Interviewer: Which surface of the target does this antibody cover?

Designer: The target is a bacterial type II toxin-antitoxin system toxin of the RelE/ParE family. The antibody Fv covers a patch of helices and neighboring strands, where hydrophobic side chains lie among charged ones. All structures and binding effects here are computed, not measured.

Interviewer: The target sequence is: MPYEIILAPEAVEDLRGLRADVRQKVREAIETFLKYEPTKVSKSRIKRLRGMSRPQYRLRVDEIRVFYDVTDETVEILAIVPKLEAETWLAQEGEPDEGSSPSGNSERSI

The starting antibody is: VH: QVQLQQPGTDLVKPGASVKLSCKASGYIDDLVQIHWVKQRPGQGLEWIGNIFLFFDQINQNEKFKNKATLTVDKSSSTAYMHLSSLTSEDSAVYYCAIGDYFLEYWGQGTTLTVSS VL: DIVMTQSQKFMSTSVGDRVSVTCKASQNINNKFAWYQQKPGQSPKALIYSASKRYSGVPDRFTGSGSGTDFTLTISDVQSEDLTEYFCEQNNGLTSTFGGGTKLEIK

In silico complex, binder last:
């Protein structure tokens, strides 16, 4: 069964703010990479954000970063932000793991 | 302003099928969801399911998985709900509604009567 | 499955009073919660979304509060047109569940 996609309210507004061609590329990438294997880490597409309880993962779509969580065959898209804003978003909205040390994994999610 | 148009009534026999319609007018992007809600006379609201057009994703209340089939005709901006194997328990008002994280706009509802 | 419970089916109040309608979720839903009003013979209308945000055009005598599992709709200075039915809803972006409804009646 494919994973069901949920958009957080902020992610809906992020999508509305994209140019139509960029929004289409993001939609296609979510469908291609997140519907069946959202946890399949790769060098170029999906990264597990080490030390983070929320978001768990990041999907790369050109200059866009898609932050998401995976639960119970559901993918919740939390934010869709430009690469240049990704570290700021993580610092403001990210939730580190309980008891985790400070980690550099968010600095590499560009 | 968004408006949702539904036929006011439909009368059908037990065992038949019906296709209820919900036509949208006004601006709607494909990031909203189209919902269907059942209300039996004097009773509460029961969510049937939705269509999330952006991902062509259909979500349904398990109770209705073998009763209702949800579709959309994008060219006419019309959502449909097909109800099969009708019984008297299917007699109700059926609303369509649209929204993304709450049901913002509601149709006026179709009153379906299943009578022998 | 998330169950939304409105423990009081009927509540009596008077015009000018303050009344609170409650709704309990069977699990934490954060603020993914809304209130609706339904008058006889009409479609439901959104009152409150995201637990506490008033929908456009809703009088400020309607206040939503709570998060997690316990939610409250408070109506201050009750008007005669407020003596109708109220439904809570959780909407997690995938599925939705309504409470059973609470009808406000004249005392």
């Amino acid at each position: 069964m494919p994973y069901e996609i949920i958009l957080a309210p902020e992610a809906v507004e992020d999508l509305r703010g994209l140019r139509a061609d960029v929004r289409q590329k993001v939609r296609e990438a979510i469908e291609t990479f997140l519907k069946y294997e959202p946890t399949k880490v790769s060098k170029s597409r999906i990264k597990r954000l080490r030390g983070m309880s929320r978001p768990q993962y990041r999907l790369r779509v050109d200059e866009i970063r898609v932050f998401y969580d995976v639960t119970d065959e559901t993918v919740e898209i939390l934010a869709i932000v430009p690469k240049l804003e990704a570290e700021t978003w993580l610092a403001q909205e990210g939730e580190p793991d309980e008891g985790s040390s400070p980690s550099g994994n968010s600095e590499r999610s560009i | 302003q968004v408006q949702l148009q539904q036929p006011g009534t439909d009368l059908v026999k037990p065992g038949a099928s019906v296709k209820l319609s919900c036509k949208a007018s006004g601006y709607i992007d494909d990031l909203v969801q189209i919902h269907w809600v059942k209300q039996r006379p004097g009773q509460g609201l029961e969510w049937i399911g939705n269509i999330f057009l952006f991902f062509d994703q259909i979500n349904q209340n398990e109770k209705f998985k073998n009763k209702a089939t949800l579709t959309v005709d994008k060219s006419s901006s019309t959502a449909y709900m097909h109800l099969s194997s009708l019984t008297s328990e299917d007699s109700a008002v059926y609303y369509c509604a649209i929204g993304d994280y709450f049901l913002e706009y509601w149709g006026q509802g179709t009153t379906l009567t299943v009578s022998s | 499955d998330i169950v939304m419970t409105q423990s009081q089916k009927f509540m009596s109040t008077s015009v000018g009073d303050r009344v609170s309608v409650t709704c309990k979720a069977s699990q934490n839903i954060n603020n993914k919660f809304a209130w609706y009003q339904q008058k006889p013979g009409q479609s439901p209308k959104a009152l409150i979304y995201s637990a506490s945000k008033r929908y456009s055009g809703v009088p400020d005598r309607f206040t939503g509060s709570g998060s997690g599992t316990d939610f409250t709709l408070t109506i201050s200075d009750v008007q005669s047109e407020d003596l109708t039915e109220y439904f809570c809803e959780q909407n997690n972006g995938l599925t939705s569940t309504f409470g059973g409804g609470t009808k406000l009646e004249i005392k």

How do we refer to positions?

Designer: Numbering runs sequentially along each chain. H: marks the heavy chain, L: the light chain, and target residues have no prefix. Each variant is compared with its parent, the best design up to that point.

Interviewer: Take H:F52->Y. What does the phenylalanine do?

Designer: It sits in CDR-H2, against L7 on a target strand. The substitution is strongly disfavored by the calculation. Tyrosine only grazes L7 and V12, and the salt bridge from L:K32 to E76 disappears. The added hydroxyl probably suits this nonpolar spot poorly.

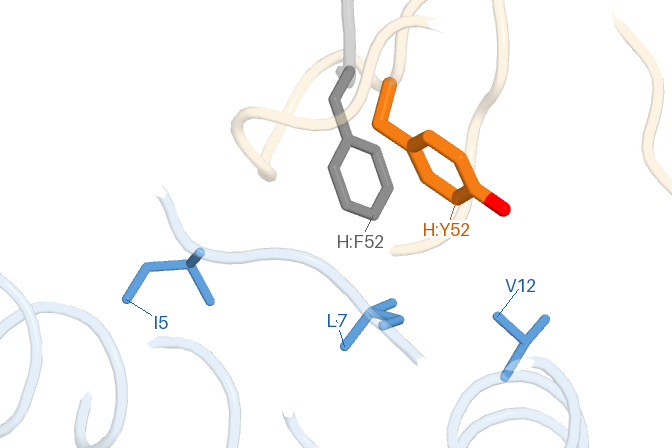
H:F52->Y near I5, L7 and V12, with the old side chain in gray, the new one in orange and target residues in blue. The close-ups each come from a single predicted structure, whose polar contacts are dashed; the text counts only contacts that most of the models share.

Interviewer: What about H:L31->I, in CDR-H1?

Designer: The leucine lies against V12, L15 and R16 on a helix. Isoleucine is predicted to diminish binding greatly. It contacts R16 and R23, and the whole pose shifts: H:D29 trades R16 for R23, H:D30 pairs with R27, and H:Q57 loses its hydrogen bond to the I5 backbone. Branching closer to the backbone may keep isoleucine from fitting where leucine does.

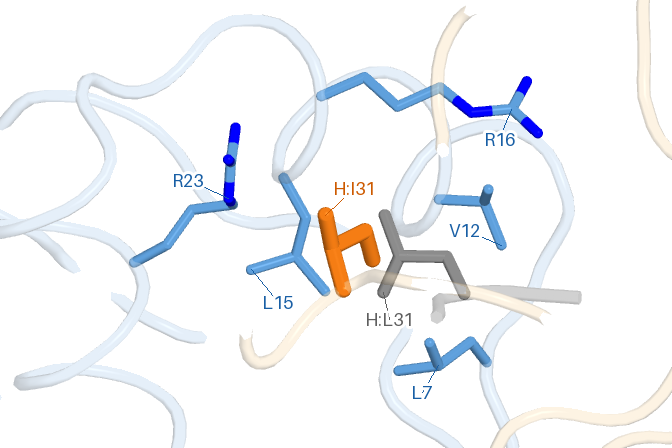
H:L31->I with L7, V12, L15, R16 and R23.

Interviewer: And L:K32->L in the light chain?

Designer: This CDR-L1 lysine forms a salt bridge with E76. Predicted binding is essentially unchanged, and the parent stays. Leucine gives up the charge pair but rests against P9, which may compensate.

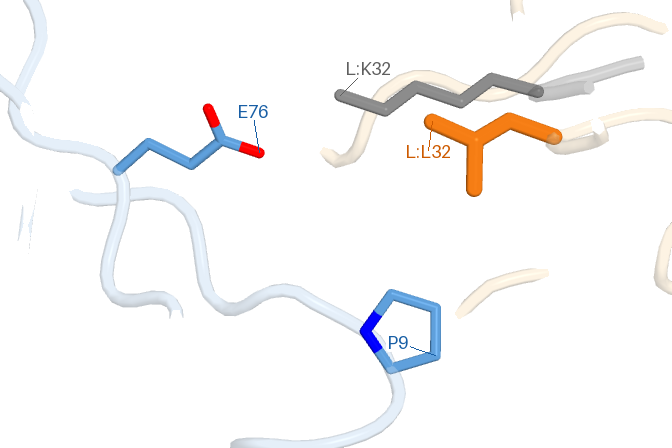
L:K32->L with P9 and E76.

Interviewer: How does H:F55->Q + L:L94->H fare?

Designer: H:F55, in CDR-H2, nestles among I5, L7, R27, I30 and E31, spanning strand and helix. L:L94, in CDR-L3, touches E4 and I6. The calculation heavily disfavors the pair. It yields no reliable placement of the antibody, so new contacts cannot be described. Making both hydrophobic residues polar plausibly removes too much packing, though their shares cannot be separated.

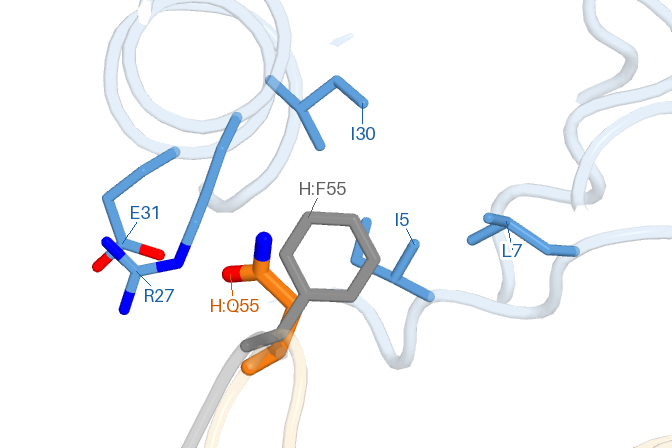
H:F55->Q with I5, L7, R27, I30 and E31.

Interviewer: What happens with H:F102->K + H:L103->R?

Designer: Neither original CDR-H3 residue has a consistent contact with the target. This variant is predicted to boost binding and becomes the parent. H:K102 just brushes E13, while H:R103 sits near R16, a like charge. Their neighbor H:Y101, which touched only P9, now also lies against V12 and E13 and hydrogen bonds to E13. The benefit may come from resettling the loop, but neither substitution can be credited alone.

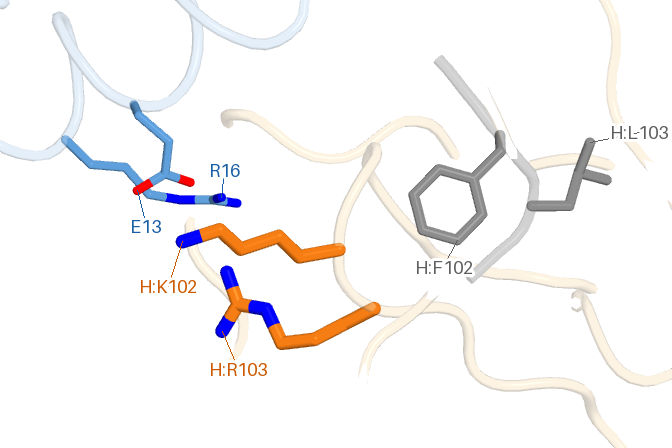
H:F102->K + H:L103->R with E13 and R16, the old binder laid onto the new pose.

Interviewer: Consider H:F55->H + H:Y101->F.

Designer: H:F55 occupies its site between strand and helix, and H:Y101 covers P9, V12 and E13. A large drop in binding is predicted. Histidine keeps I30 and E31 and hydrogen bonds to E31, but loses I5, L7 and R27. Phenylalanine keeps P9 and V12 but has no hydroxyl to offer E13. Either loss could matter, and the new hydrogen bond apparently cannot make up for them.

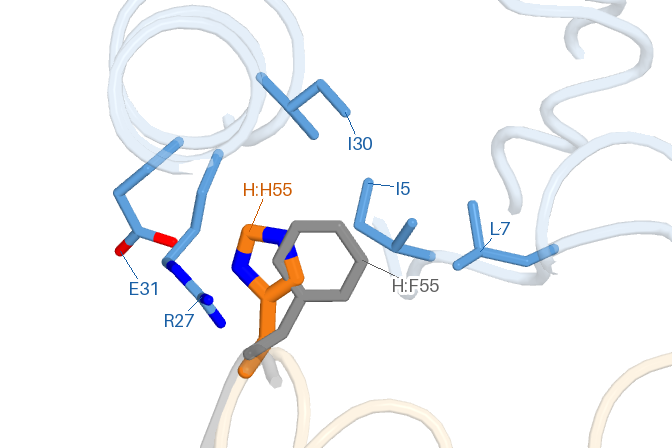
H:F55->H with I5, L7, R27, I30 and E31.

Interviewer: What does L:K32->L do in this parent?

Designer: The lysine still pairs with E76. This time the substitution is disfavored by the calculation. Leucine finds no lasting partner, although H:K102 gains a salt bridge with E13. Without the P9 contact seen earlier, the lost E76 pairing seems to go uncompensated. One substitution can behave differently in different parents.

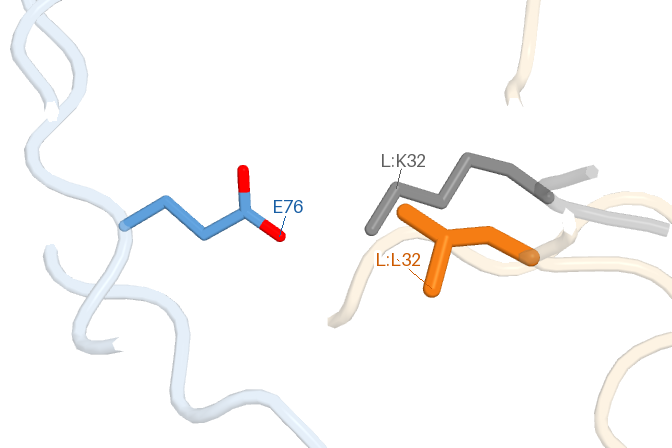
L:K32->L with E76.

Interviewer: And H:I34->P + H:K102->F?

Designer: H:I34, in CDR-H1, has no regular target contact, and H:K102 grazes E13. The pair is predicted to diminish binding. Neither new residue engages the target. H:L31 regains V12, but H:Y101 loses V12 and E13, hydrogen bond included. That fits a role for the lysine in positioning the tyrosine, though proline could also distort the backbone.

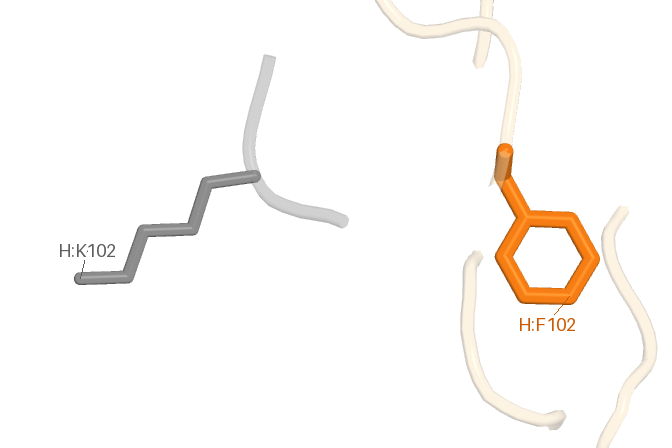
H:K102->F, the old binder laid onto the new pose, with no target residue close enough to draw.

Interviewer: What about H:F55->W?

Designer: The phenylalanine touches I5, L7, R27, I30 and E31. Tryptophan is strongly disfavored by the calculation. It keeps all of those except R27 and hydrogen bonds to E31. However, H:Q57 loses E4 and its bond to the I5 backbone, and H:Y101 loses V12. The larger ring probably pushes other parts of the interface out of place.

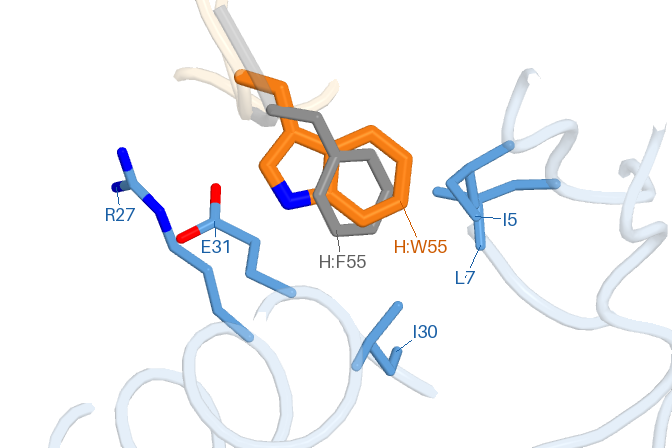
H:F55->W with I5, L7, R27, I30 and E31.

Interviewer: How about H:D29->N + H:F54->L?

Designer: H:D29, in CDR-H1, forms a salt bridge with R16. H:F54, in CDR-H2, lies across L15, R23 and R27. Together the substitutions are predicted to diminish binding. The neutral asparagine lets go of R16, and leucine reaches only R27. The missing charge and the missing aromatic face, which suits arginine side chains, are both plausible causes.

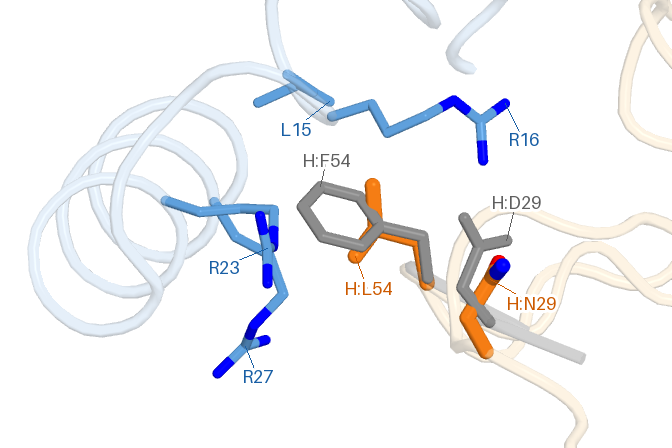
H:D29->N + H:F54->L with L15, R16, R23 and R27.

Interviewer: What comes of H:F55->W + H:R103->Y?

Designer: H:F55 holds its usual site, and H:R103 is near R16. The calculation disfavors this variant by a wide margin. Tryptophan trades R27 for K35, the new tyrosine stays off the target, and H:Y101 again loses V12. Tryptophan alone also fares badly, so removing the like charge offers no evident rescue.

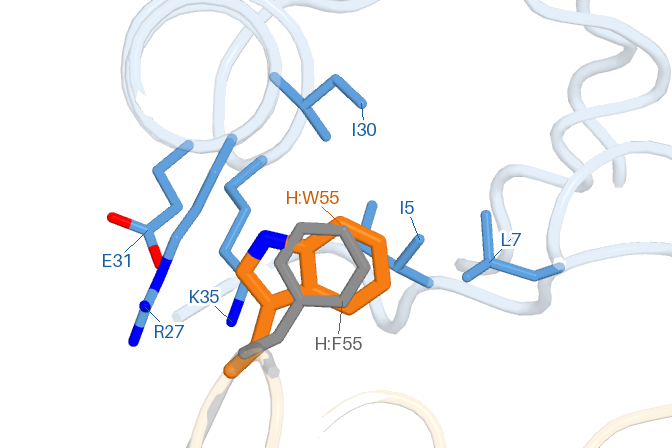
H:F55->W with I5, L7, R27, I30, E31 and K35.

Interviewer: And H:I28->T?

Designer: This CDR-H1 isoleucine makes no persistent contact with the target. Threonine is favored by the calculation, and the variant becomes the parent. It does not engage the target either. Elsewhere, H:K102 forms a salt bridge with E13 while nearing R16, H:D100 is no longer close to the like-charged E13, and L:L94 loses a contact with T74. Better charge arrangement around E13 may help, but the contacts do not explain how threonine brings it about.

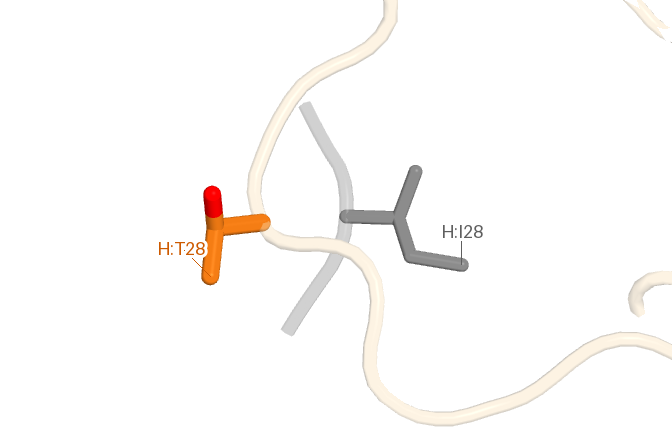
H:I28->T, with no target residue close enough to draw.

Interviewer: What about H:L31->F + H:R103->Y?

Designer: H:L31 now rests on L15 and R16, and H:R103 remains near R16. The combination is predicted to diminish binding sharply. Phenylalanine touches R16 and R23 but not L15, the tyrosine finds no partner, and H:F55 loses L7. Isoleucine at H:31 also abandons L15, which suggests that leucine's shape matters, although the second substitution may contribute here.

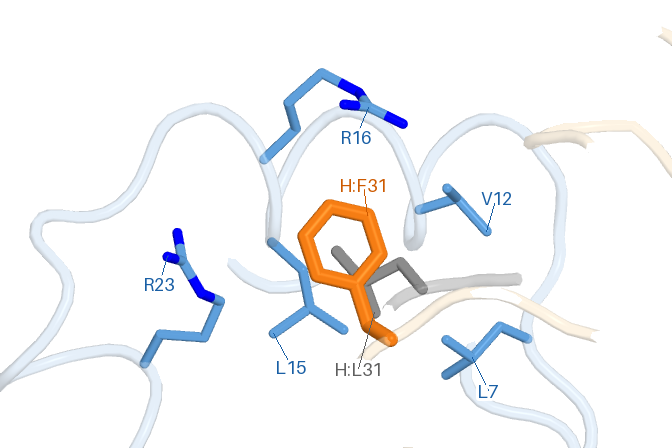
H:L31->F with L7, V12, L15, R16 and R23.

Interviewer: Consider H:F52->Y + L:K32->R.

Designer: The original residues contact L7 and E76, respectively. This variant is disfavored by the calculation. Tyrosine keeps L7 and arginine keeps the salt bridge, so the contacts offer no explanation. The earlier result for tyrosine makes its hydroxyl a suspect, but arginine is not tested alone.

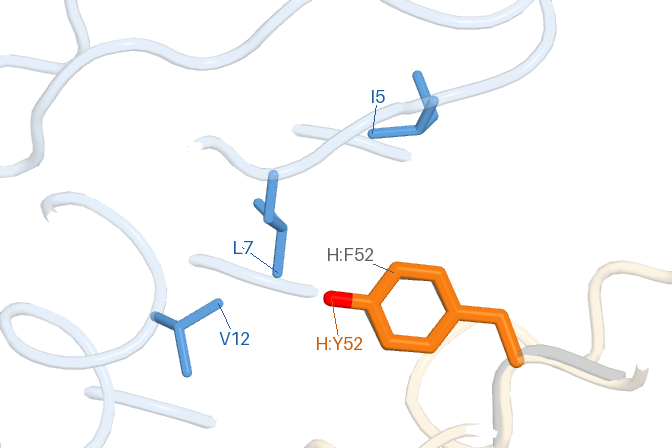
H:F52->Y with I5, L7 and V12.

Interviewer: And H:Y101->L?

Designer: The tyrosine covers P9, V12 and E13 and hydrogen bonds to E13. Leucine is predicted to diminish binding. It retains only P9, H:K102 loses its salt bridge, and H:D100 moves back toward E13. Tyrosine's reach and hydroxyl probably help organize this loop against the helix.

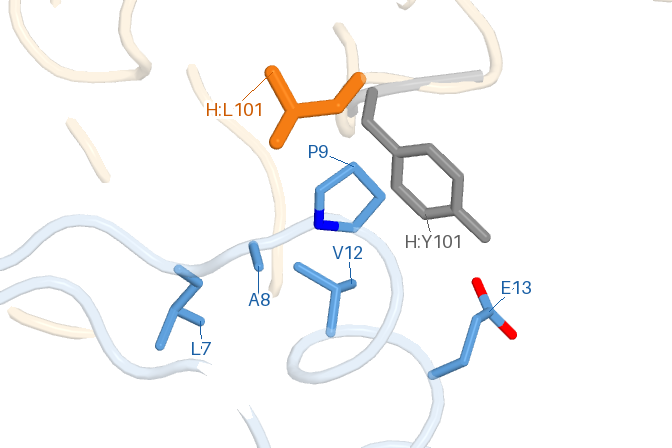
H:Y101->L with L7, A8, P9, V12 and E13.

Interviewer: Which design comes out best overall?

Designer: The one carrying H:I28->T + H:F102->K + H:L103->R. It has a confidently modelled interface and is predicted to bind far better than the start.

Its sequence is: VH: QVQLQQPGTDLVKPGASVKLSCKASGYTDDLVQIHWVKQRPGQGLEWIGNIFLFFDQINQNEKFKNKATLTVDKSSSTAYMHLSSLTSEDSAVYYCAIGDYKREYWGQGTTLTVSS VL: DIVMTQSQKFMSTSVGDRVSVTCKASQNINNKFAWYQQKPGQSPKALIYSASKRYSGVPDRFTGSGSGTDFTLTISDVQSEDLTEYFCEQNNGLTSTFGGGTKLEIK

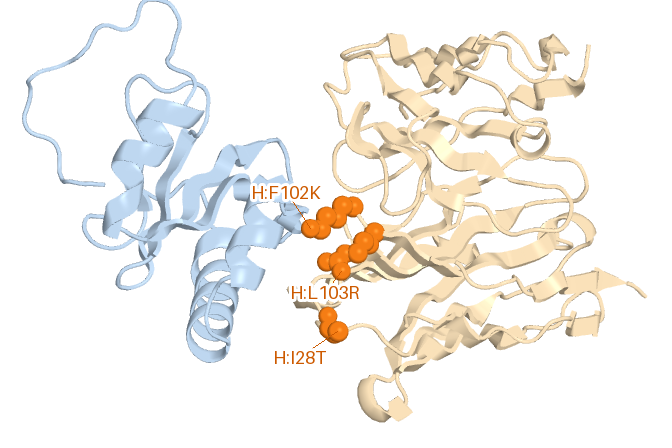
The whole final complex, with the target in pale blue, the binder in pale orange and side chains that differ from the start as orange spheres.

Interviewer: What does this target want from a binder?

Designer: The predictions favor closely fitted hydrophobic side chains: phenylalanine at H:55 between I5, L7 and I30, phenylalanine at H:52 against L7, and leucine at H:31 against L15. H:F54 across L15, R23 and R27 and L:L94 beside I6 add packing, though each is changed only within a pair.

Around them, the favored design places H:D29 and H:D100 against R16, L:K32 against E76, and H:Q57 on the I5 backbone. E13 takes a hydrogen bond from H:Y101 and a salt bridge from H:K102. Threonine at H:28 is favored, apparently indirectly, while H:R103 is supported only together with H:K102.

The predictions argue against bulkier or more polar residues at H:55, a hydroxyl at H:52, reshaping H:31 and shortening H:Y101. A new hydrogen bond to E31 does not appear to be worth disturbing the packing around it.